# A minibinder for an ASCH domain-containing protein

The target is an ASCH domain-containing protein from Microbacteriaceae, or possibly one domain of it: MTSILLSVRPAFAHALLAGTKTVEVRRRFPDVATPATIYVYSSTPDRAVLGTIELEGIDRPLASSVWDLYRHEIQIHRQPLEEYLENVNDAAILRVRSPIRWPKAVPLALLRSEIGLEPPQSFRYVDSAREELLRLCANGVTSTTLSALTAAG

The starting binder has 88 residues: MKEKKIDLSGVFLPKGSTKEEAIKVIQKFFKKKYGVEVKPEDIKIKKLEDGMASIVVTASGFKNVDDFELPDDEFNELNKQLEKLKKQ

In silico complex, binder last:
């Protein structure tokens, strides 16, 4: 199972996790094997992983067609969307489902000190060891408990 | 001034582009936007799957800001510049 950490602006991160936004648009995105787990990092000022969504698939429409095809799912106004996609030929549309908002977010300080997982400007793949640590932190496991549970690594 | 490491992971380097070409774009970007000269050896690029790249920049000219992030519009501009490295 592929897992990624995806950095998203707070308003869009909250909409994704509420389920009101069911697609995320990127100018470029690789062919990630689906289904995949997306850990949603909400950027400044939230600076925390808020939960997960499942990447169901990636559509690659013409950038000029994105508004007409996805305006009801994308939760962004037309003008900012068109500015974002300026000079892009084919956009990447990440179709997502099954949002899970965690009761407690995992803040940046814990990502760095307990997990060693630096949030990227856009996204990065998450290995299984770091994913396990992240899920333990999300469930309230302390640094002492994390150290005991993660003695292997 | 402390050195700052800036993680630009998630950018796309077009097939056929070289690390040297990408470094020049990144150097020009930081010089233009921040007035910072970044040495080539301070730009570490690892190409990942599907043309994505992990890029870490070390720049001694940045102010001591622990949580530096590029604003979205500047990151988008950097991506646009890197995308222009696509060869014909």

The site includes the target's stretch from Q121 to R124, which offers backbone hydrogen bonds, and a nonpolar patch formed by its P30 and F123. The target also presents R9, R27, R28, R47 and R112, making this a strongly positive surface. The binder meets it with strands, loops and its second helix.

All structures and outcomes here are computed rather than measured, with each effect judged by comparing predicted interfaces. Every variant carries substitutions in the baseline, meaning the best binder so far.

Variant 1. N76D changes a second-helix asparagine that lies against target R27 and hydrogen-bonds to it. If you make this substitution, predicted binding goes down. The model can no longer place the binder reliably. An acid beside an arginine sounds attractive, but target E83 is also nearby and may repel it, and aspartate lacks the amide's ability to donate hydrogen bonds. The baseline keeps N76.

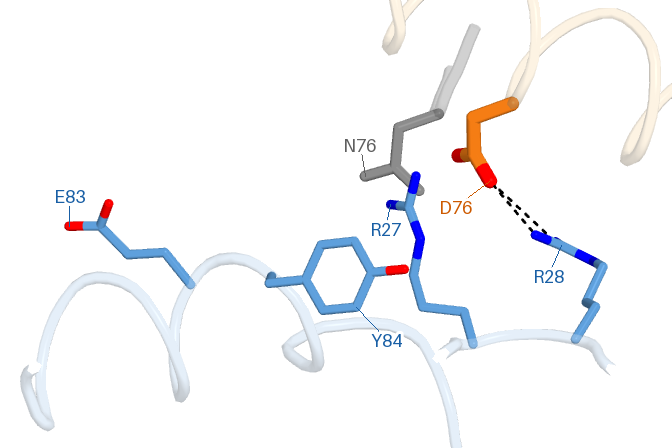
N76D with target R27, R28, E83 and Y84, showing the old side chain in gray, the new one in orange and the target's residues in blue. The close-ups each come from a single predicted structure, whose polar contacts are dashed; the text goes by what most predictions agree on, which may be fewer bonds.

Variant 2. N79Q lengthens a second-helix residue that has no consistent contact with the target. Predicted binding strength seems level with the baseline. The glutamine finds no steady partner either, which probably explains why the extra methylene matters so little. N79 stays.

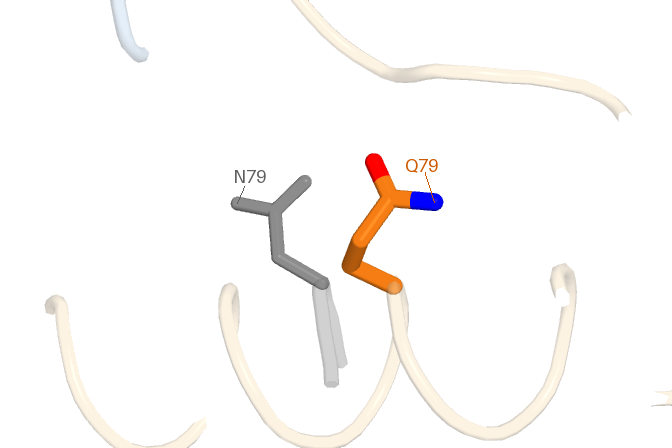
The binder's N79Q substitution in close-up.

Variant 3. L70T alters a loop residue whose backbone hydrogen-bonds to target Q121, while N76A removes the amide that meets target R27. In the model, the pair renders the binder less sticky toward the target. No dependable bound arrangement emerges, and neither substitution is kept. Both replacements of N76 so far are consistent with a useful role for its amide, although L70T could be responsible here.

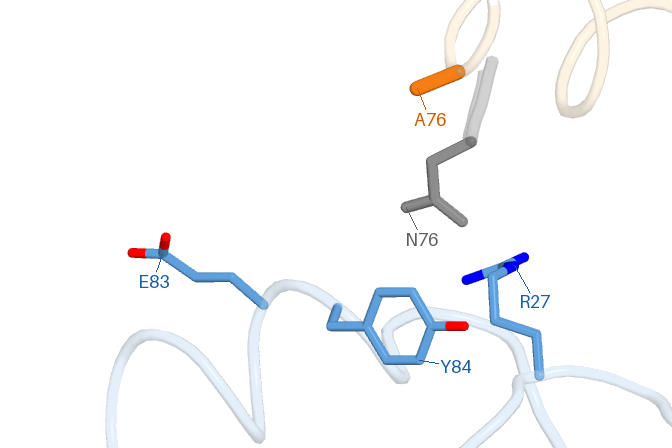
N76A with target R27, E83 and Y84.

Variant 4. M52V puts a shorter, branched side chain in the fourth strand, where methionine rests on target P30 and F123. Applied to the baseline, it is predicted to favor binding, and it is carried forward. Valine keeps both contacts, and binder G10 gains a backbone hydrogen bond with target F123. In this setting, the smaller residue may let the two backbones settle closer together.

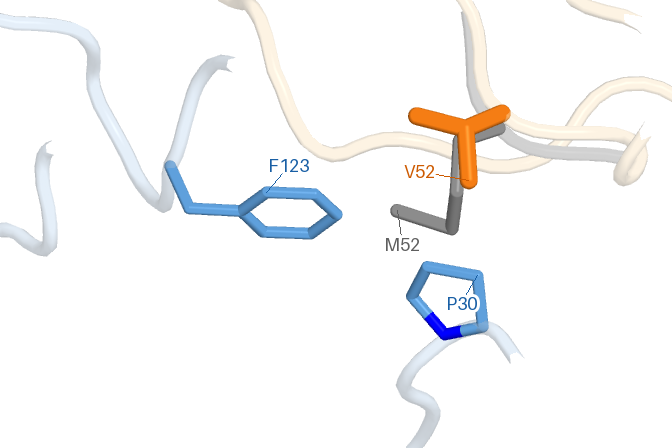
M52V with target P30 and F123.

Variant 5. F75Y adds a hydroxyl to a second-helix ring that sits against target Q121 and S122. If it is applied, binding is expected to drop sharply. The binder's placement becomes uncertain, so there are no new contacts to interpret. Perhaps the hydroxyl has too little room, or is buried without a hydrogen-bond partner. F75 stays.

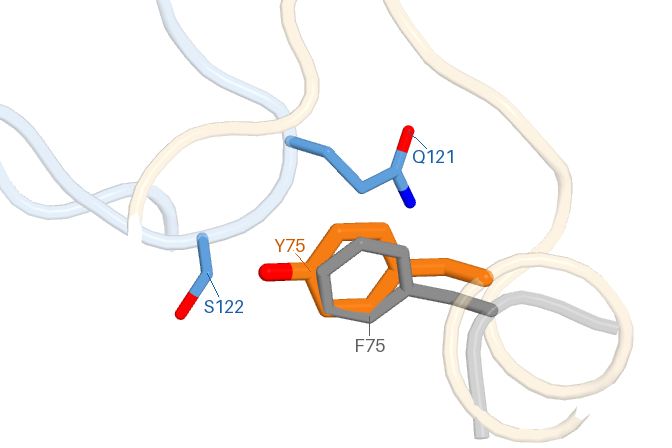
F75Y overlaid on the baseline's pose, with target Q121 and S122.

Variant 6. S54E replaces a fourth-strand serine that has no steady partner on the target. Per the model, it probably boosts affinity by a large margin, and this variant becomes the baseline. The glutamate lies along target R124, forms a salt bridge with it, and hydrogen-bonds to the backbone of target Y125. Binder S9 also gains a hydrogen bond to that arginine, though binder D72 loses its salt bridge to target R9. Glutamate apparently supplies both the reach and the charge that serine lacks.

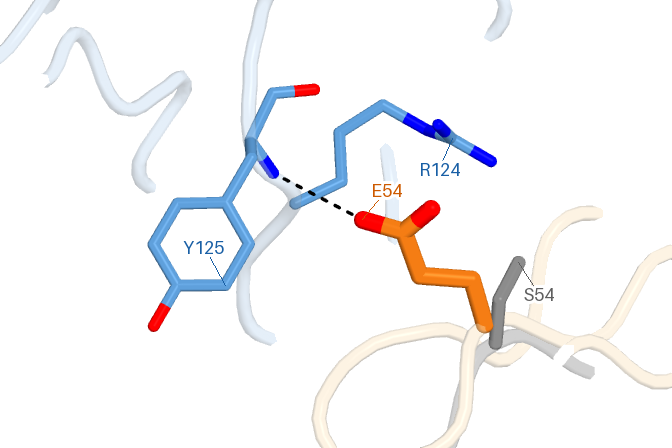
S54E with target R124 and Y125.

Variant 7. K5H changes a first-strand lysine that grazes target E118, and G10N adds a side chain where the backbone pairs with target F123. If you make both, predicted binding falls steeply. H5 has no steady contact, and N10 now leans on target F123. Binder S9 loses its backbone bonds to target S122 and F123, and binder E54 its bond to target Y125. The asparagine may be wedging the backbones apart, though its effect cannot be separated from that of K5H. Both are dropped.

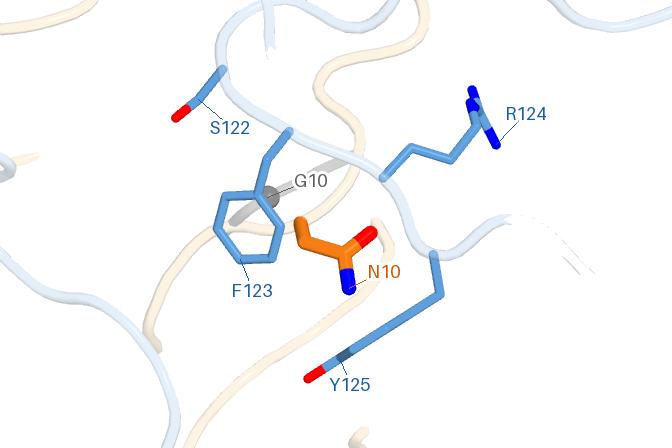
G10N with target S122, F123, R124 and Y125.

Variant 8. F12P replaces a second-strand ring touching target R28, F29 and P30, while V52M restores methionine where valine meets target P30 and F123. Modelled binding strength seems higher than for the baseline, so both are adopted. P12 touches only target R28, while M52 reaches that arginine as well as the valine's partners. Since valine is preferred when F12 is present, the two positions may be coupled, with proline leaving space that methionine can fill. Neither substitution can take sole credit.

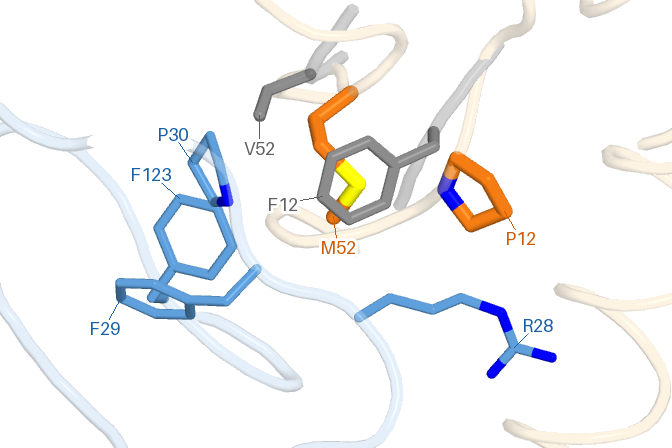
V52M and F12P with target R28, F29, P30 and F123.

Variant 9. D66H removes a loop acid that holds target R112 through a salt bridge and a backbone hydrogen bond. L70S accompanies it, shrinking the leucine that touches and backbone-bonds to target Q121. Together they render the binder far less sticky in the prediction, and neither is kept. The binder shifts on the target, H66 has no steady partner, and S70 hydrogen-bonds to target E118. Binder D72 and F75 lose contacts with target R27 and S122, respectively, suggesting that this loop helps position the helix that follows.

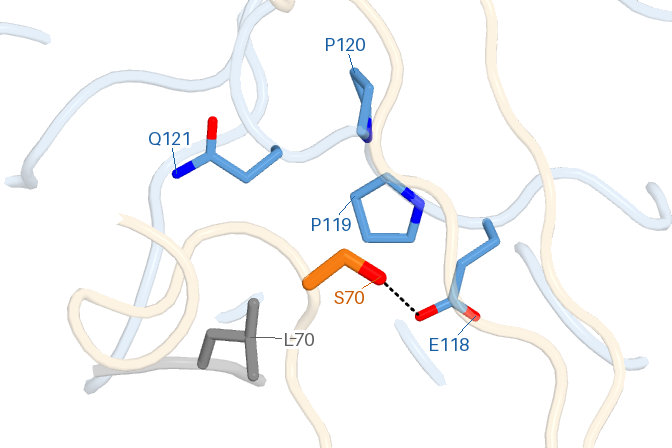
L70S with target E118, P119, P120 and Q121, with the baseline binder overlaid on the variant's pose.

Variant 10. G10D puts an acid in place of the glycine whose backbone pairs with target F123. Applied to the baseline, it strongly disfavors computed binding. The model finds no convincing way to seat the binder. Read alongside variant 7, this suggests there is little room for a side chain here, even one whose charge complements nearby target R124. G10 stays.

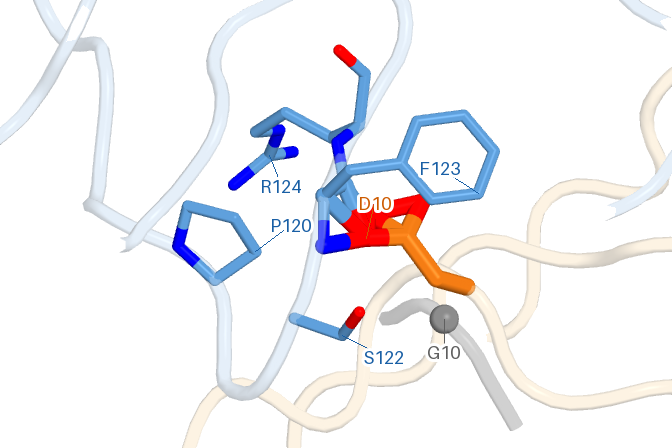
G10D with target P120, S122, F123 and R124.

Variant 11. K5T changes the lysine that brushes target E118, and L48K puts a charge on a third-strand position resting against target F123 and Y125. If both are applied, binding is expected to go down a long way. T5 remains peripheral, K48 only skims target Y125, and binder G10 loses its backbone bond. A plausible cause is the exchange of nonpolar packing for positive charge on an already positive site, though K5T may contribute. The baseline is unchanged.

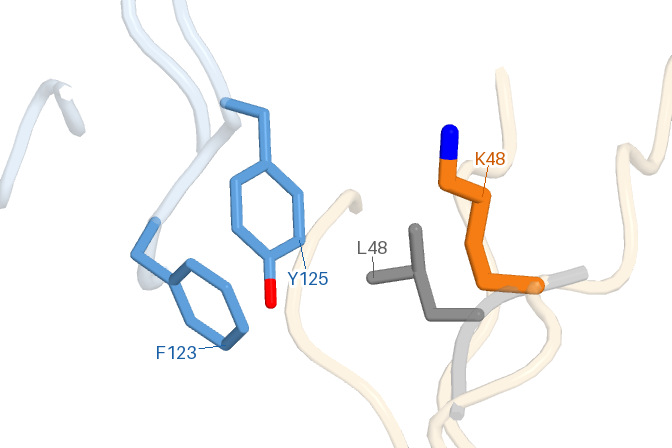
L48K with target F123 and Y125.

Variant 12. V65D and E69F alter a loop in which the valine has no steady contact and the glutamate lightly touches target S43, T44 and Q121. Per the model, the pair probably boosts affinity, and both join the baseline. D65 makes a backbone hydrogen bond to target R112, and F69 nestles among target S7, Y41, S43 and Q121. Their neighbors rearrange: binder D66 moves its salt bridge from target R112 to R47, while binder D67 gives up its bridge to R47 and engages target Y41. The gain could come from the ring's packing, the reorganized polar contacts, or both.

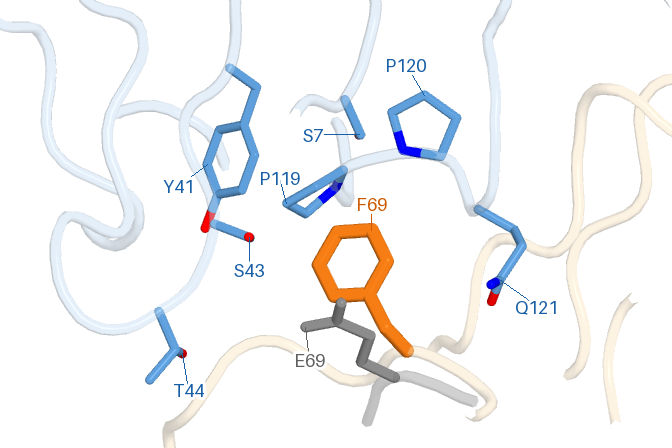
E69F with target S7, Y41, S43, T44 and P119 through Q121.

Variant 13. E54P removes the glutamate that engages target R124 and Y125. D67H replaces a loop acid that hydrogen-bonds to target Y41 and T44 and lies against target R47. If you make these substitutions, predicted binding drops greatly, and both are discarded. No trustworthy complex is obtained. Either could be responsible: proline removes a charge and tends to disrupt strands, while histidine is unlikely to reproduce a carboxylate's hydrogen bonds.

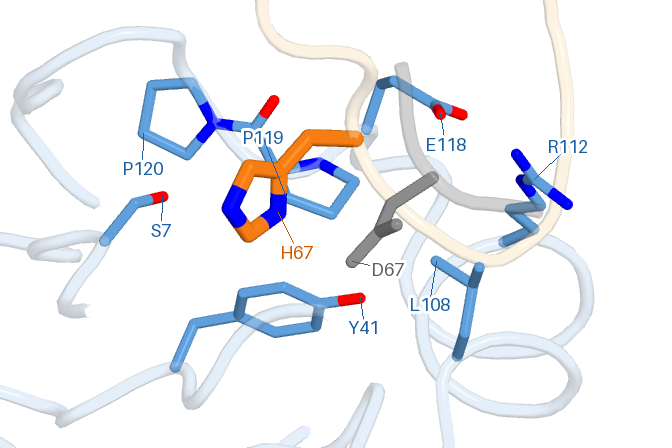
D67H overlaid on the baseline's pose, with target residues including S7, Y41, L108 and R112.

Variant 14. F69H puts a smaller, more polar ring where phenylalanine meets target S7, Y41, S43 and Q121. Computed binding strength seems about equal to the baseline's, so F69 stays. Histidine still lies against target Y41 and Q121 and adds a hydrogen bond to the backbone of target P120. That bond may offset the reduced packing.

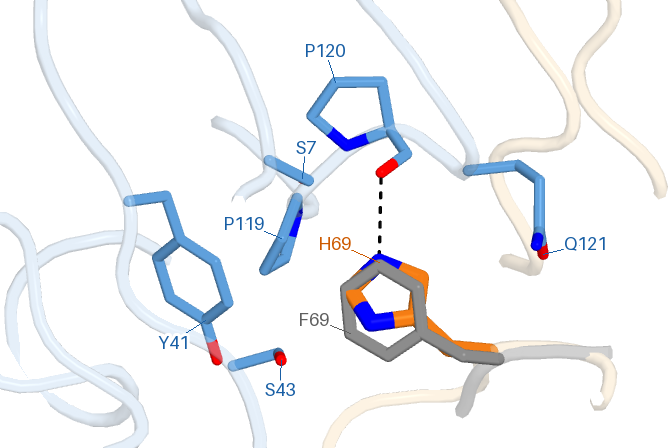
F69H with target S7, Y41, S43 and P119 through Q121.

Variant 15. E83D shortens a second-helix acid that, in the baseline, lies against target R28 and forms a salt bridge with it. As modelled, this leaves the binder no more or less sticky. Aspartate retains the bridge but not the packing, and binder N76 and N79 also lose contacts with that arginine. Charge seems to matter more than length here. The baseline keeps E83.

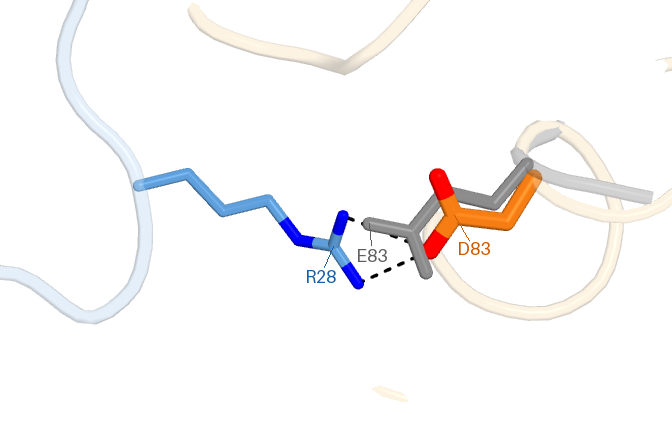
The binder's E83D substitution with target R28.

Variant 16. D7S neutralizes a first-strand residue that touches target E118, P119 and P120, pairs backbones with target Q121, and forms a salt bridge with target R124. Applied to the baseline, it is predicted to disfavor binding. Serine preserves the backbone bond and the contact with target E118, but loses the rest. Binder E54 loses its own bridge to target R124 too, suggesting that the two acids cooperate to hold this arginine in place. D7 stays.

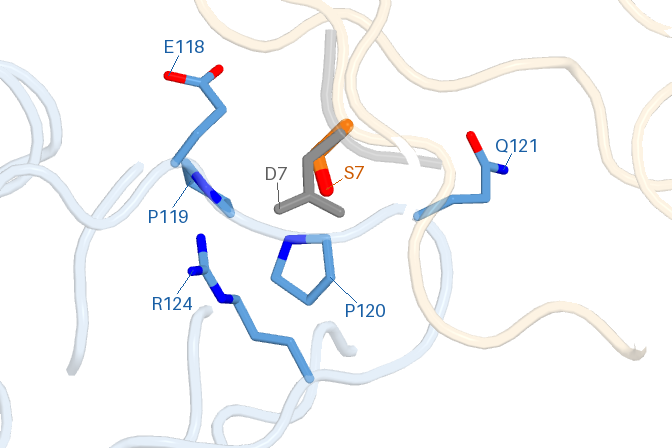
D7S with target E118 through Q121 and R124.

Variant 17. L70K replaces the leucine against target Q121, and D72K reverses the charge of a second-helix residue that pairs with target R27 and touches target Y84. If both are applied, binding is expected to fall sharply. The model cannot settle on a bound position, and neither is kept. Repulsion between the new lysines and the target's arginines is a likely reason, though lost leucine packing may also count.

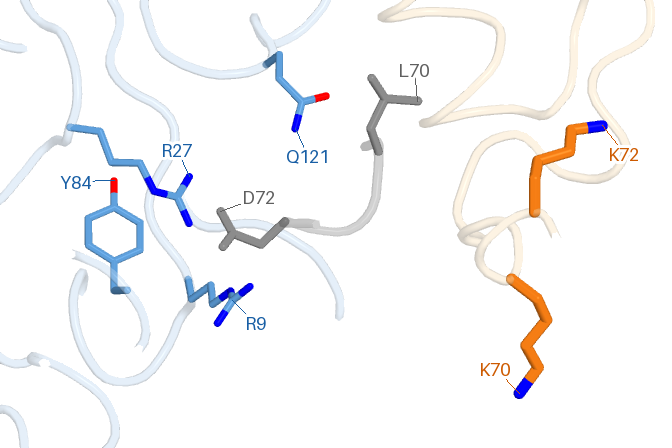
D72K and L70K overlaid on the baseline's pose, with target R9, R27, Y84 and Q121.

The best design overall is variant 12, which has a confidently modelled interface and is predicted to bind far better than the start. It carries F12P, S54E, V65D and E69F, with position 52 back at methionine: MKEKKIDLSGVPLPKGSTKEEAIKVIQKFFKKKYGVEVKPEDIKIKKLEDGMAEIVVTASGFKNDDDFFLPDDEFNELNKQLEKLKKQ

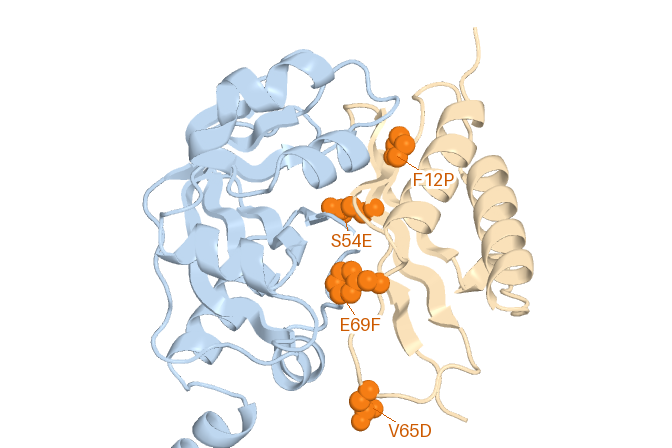
The whole final complex, with the target in pale blue, the binder in pale orange and the side chains that differ from the start as orange spheres.

Against this target, the predictions favor close backbone pairing surrounded by well-placed acids. Binder D7, S9 and G10 pair with the target's backbone from Q121 to F123, and glycine is the preferred residue at position 10. Binder D7 and E54 share target R124, with the glutamate giving the clearest single gain. The best design also sets D66, D72 and E83 against target R47, R27 and R28, respectively, and either acid serves at position 83.

Around this core, the predictions favor phenylalanine at binder position 75, asparagine at 76 and a nonpolar residue at 52, whose best size may depend on position 12. A ring suits position 69, with phenylalanine and histidine about equal. Leucines at 48 and 70, aspartates at 65, 66, 67 and 72, and proline at 12 are supported only by paired substitutions, so those preferences are less certain.

The predictions argue against crowding the paired backbones, removing the acids around target R124, introducing lysines on the contact face, or adding a hydroxyl to binder F75. Negative charge alone is not enough, as G10D and N76D show: an acid appears to help where it has both room and a partner within reach.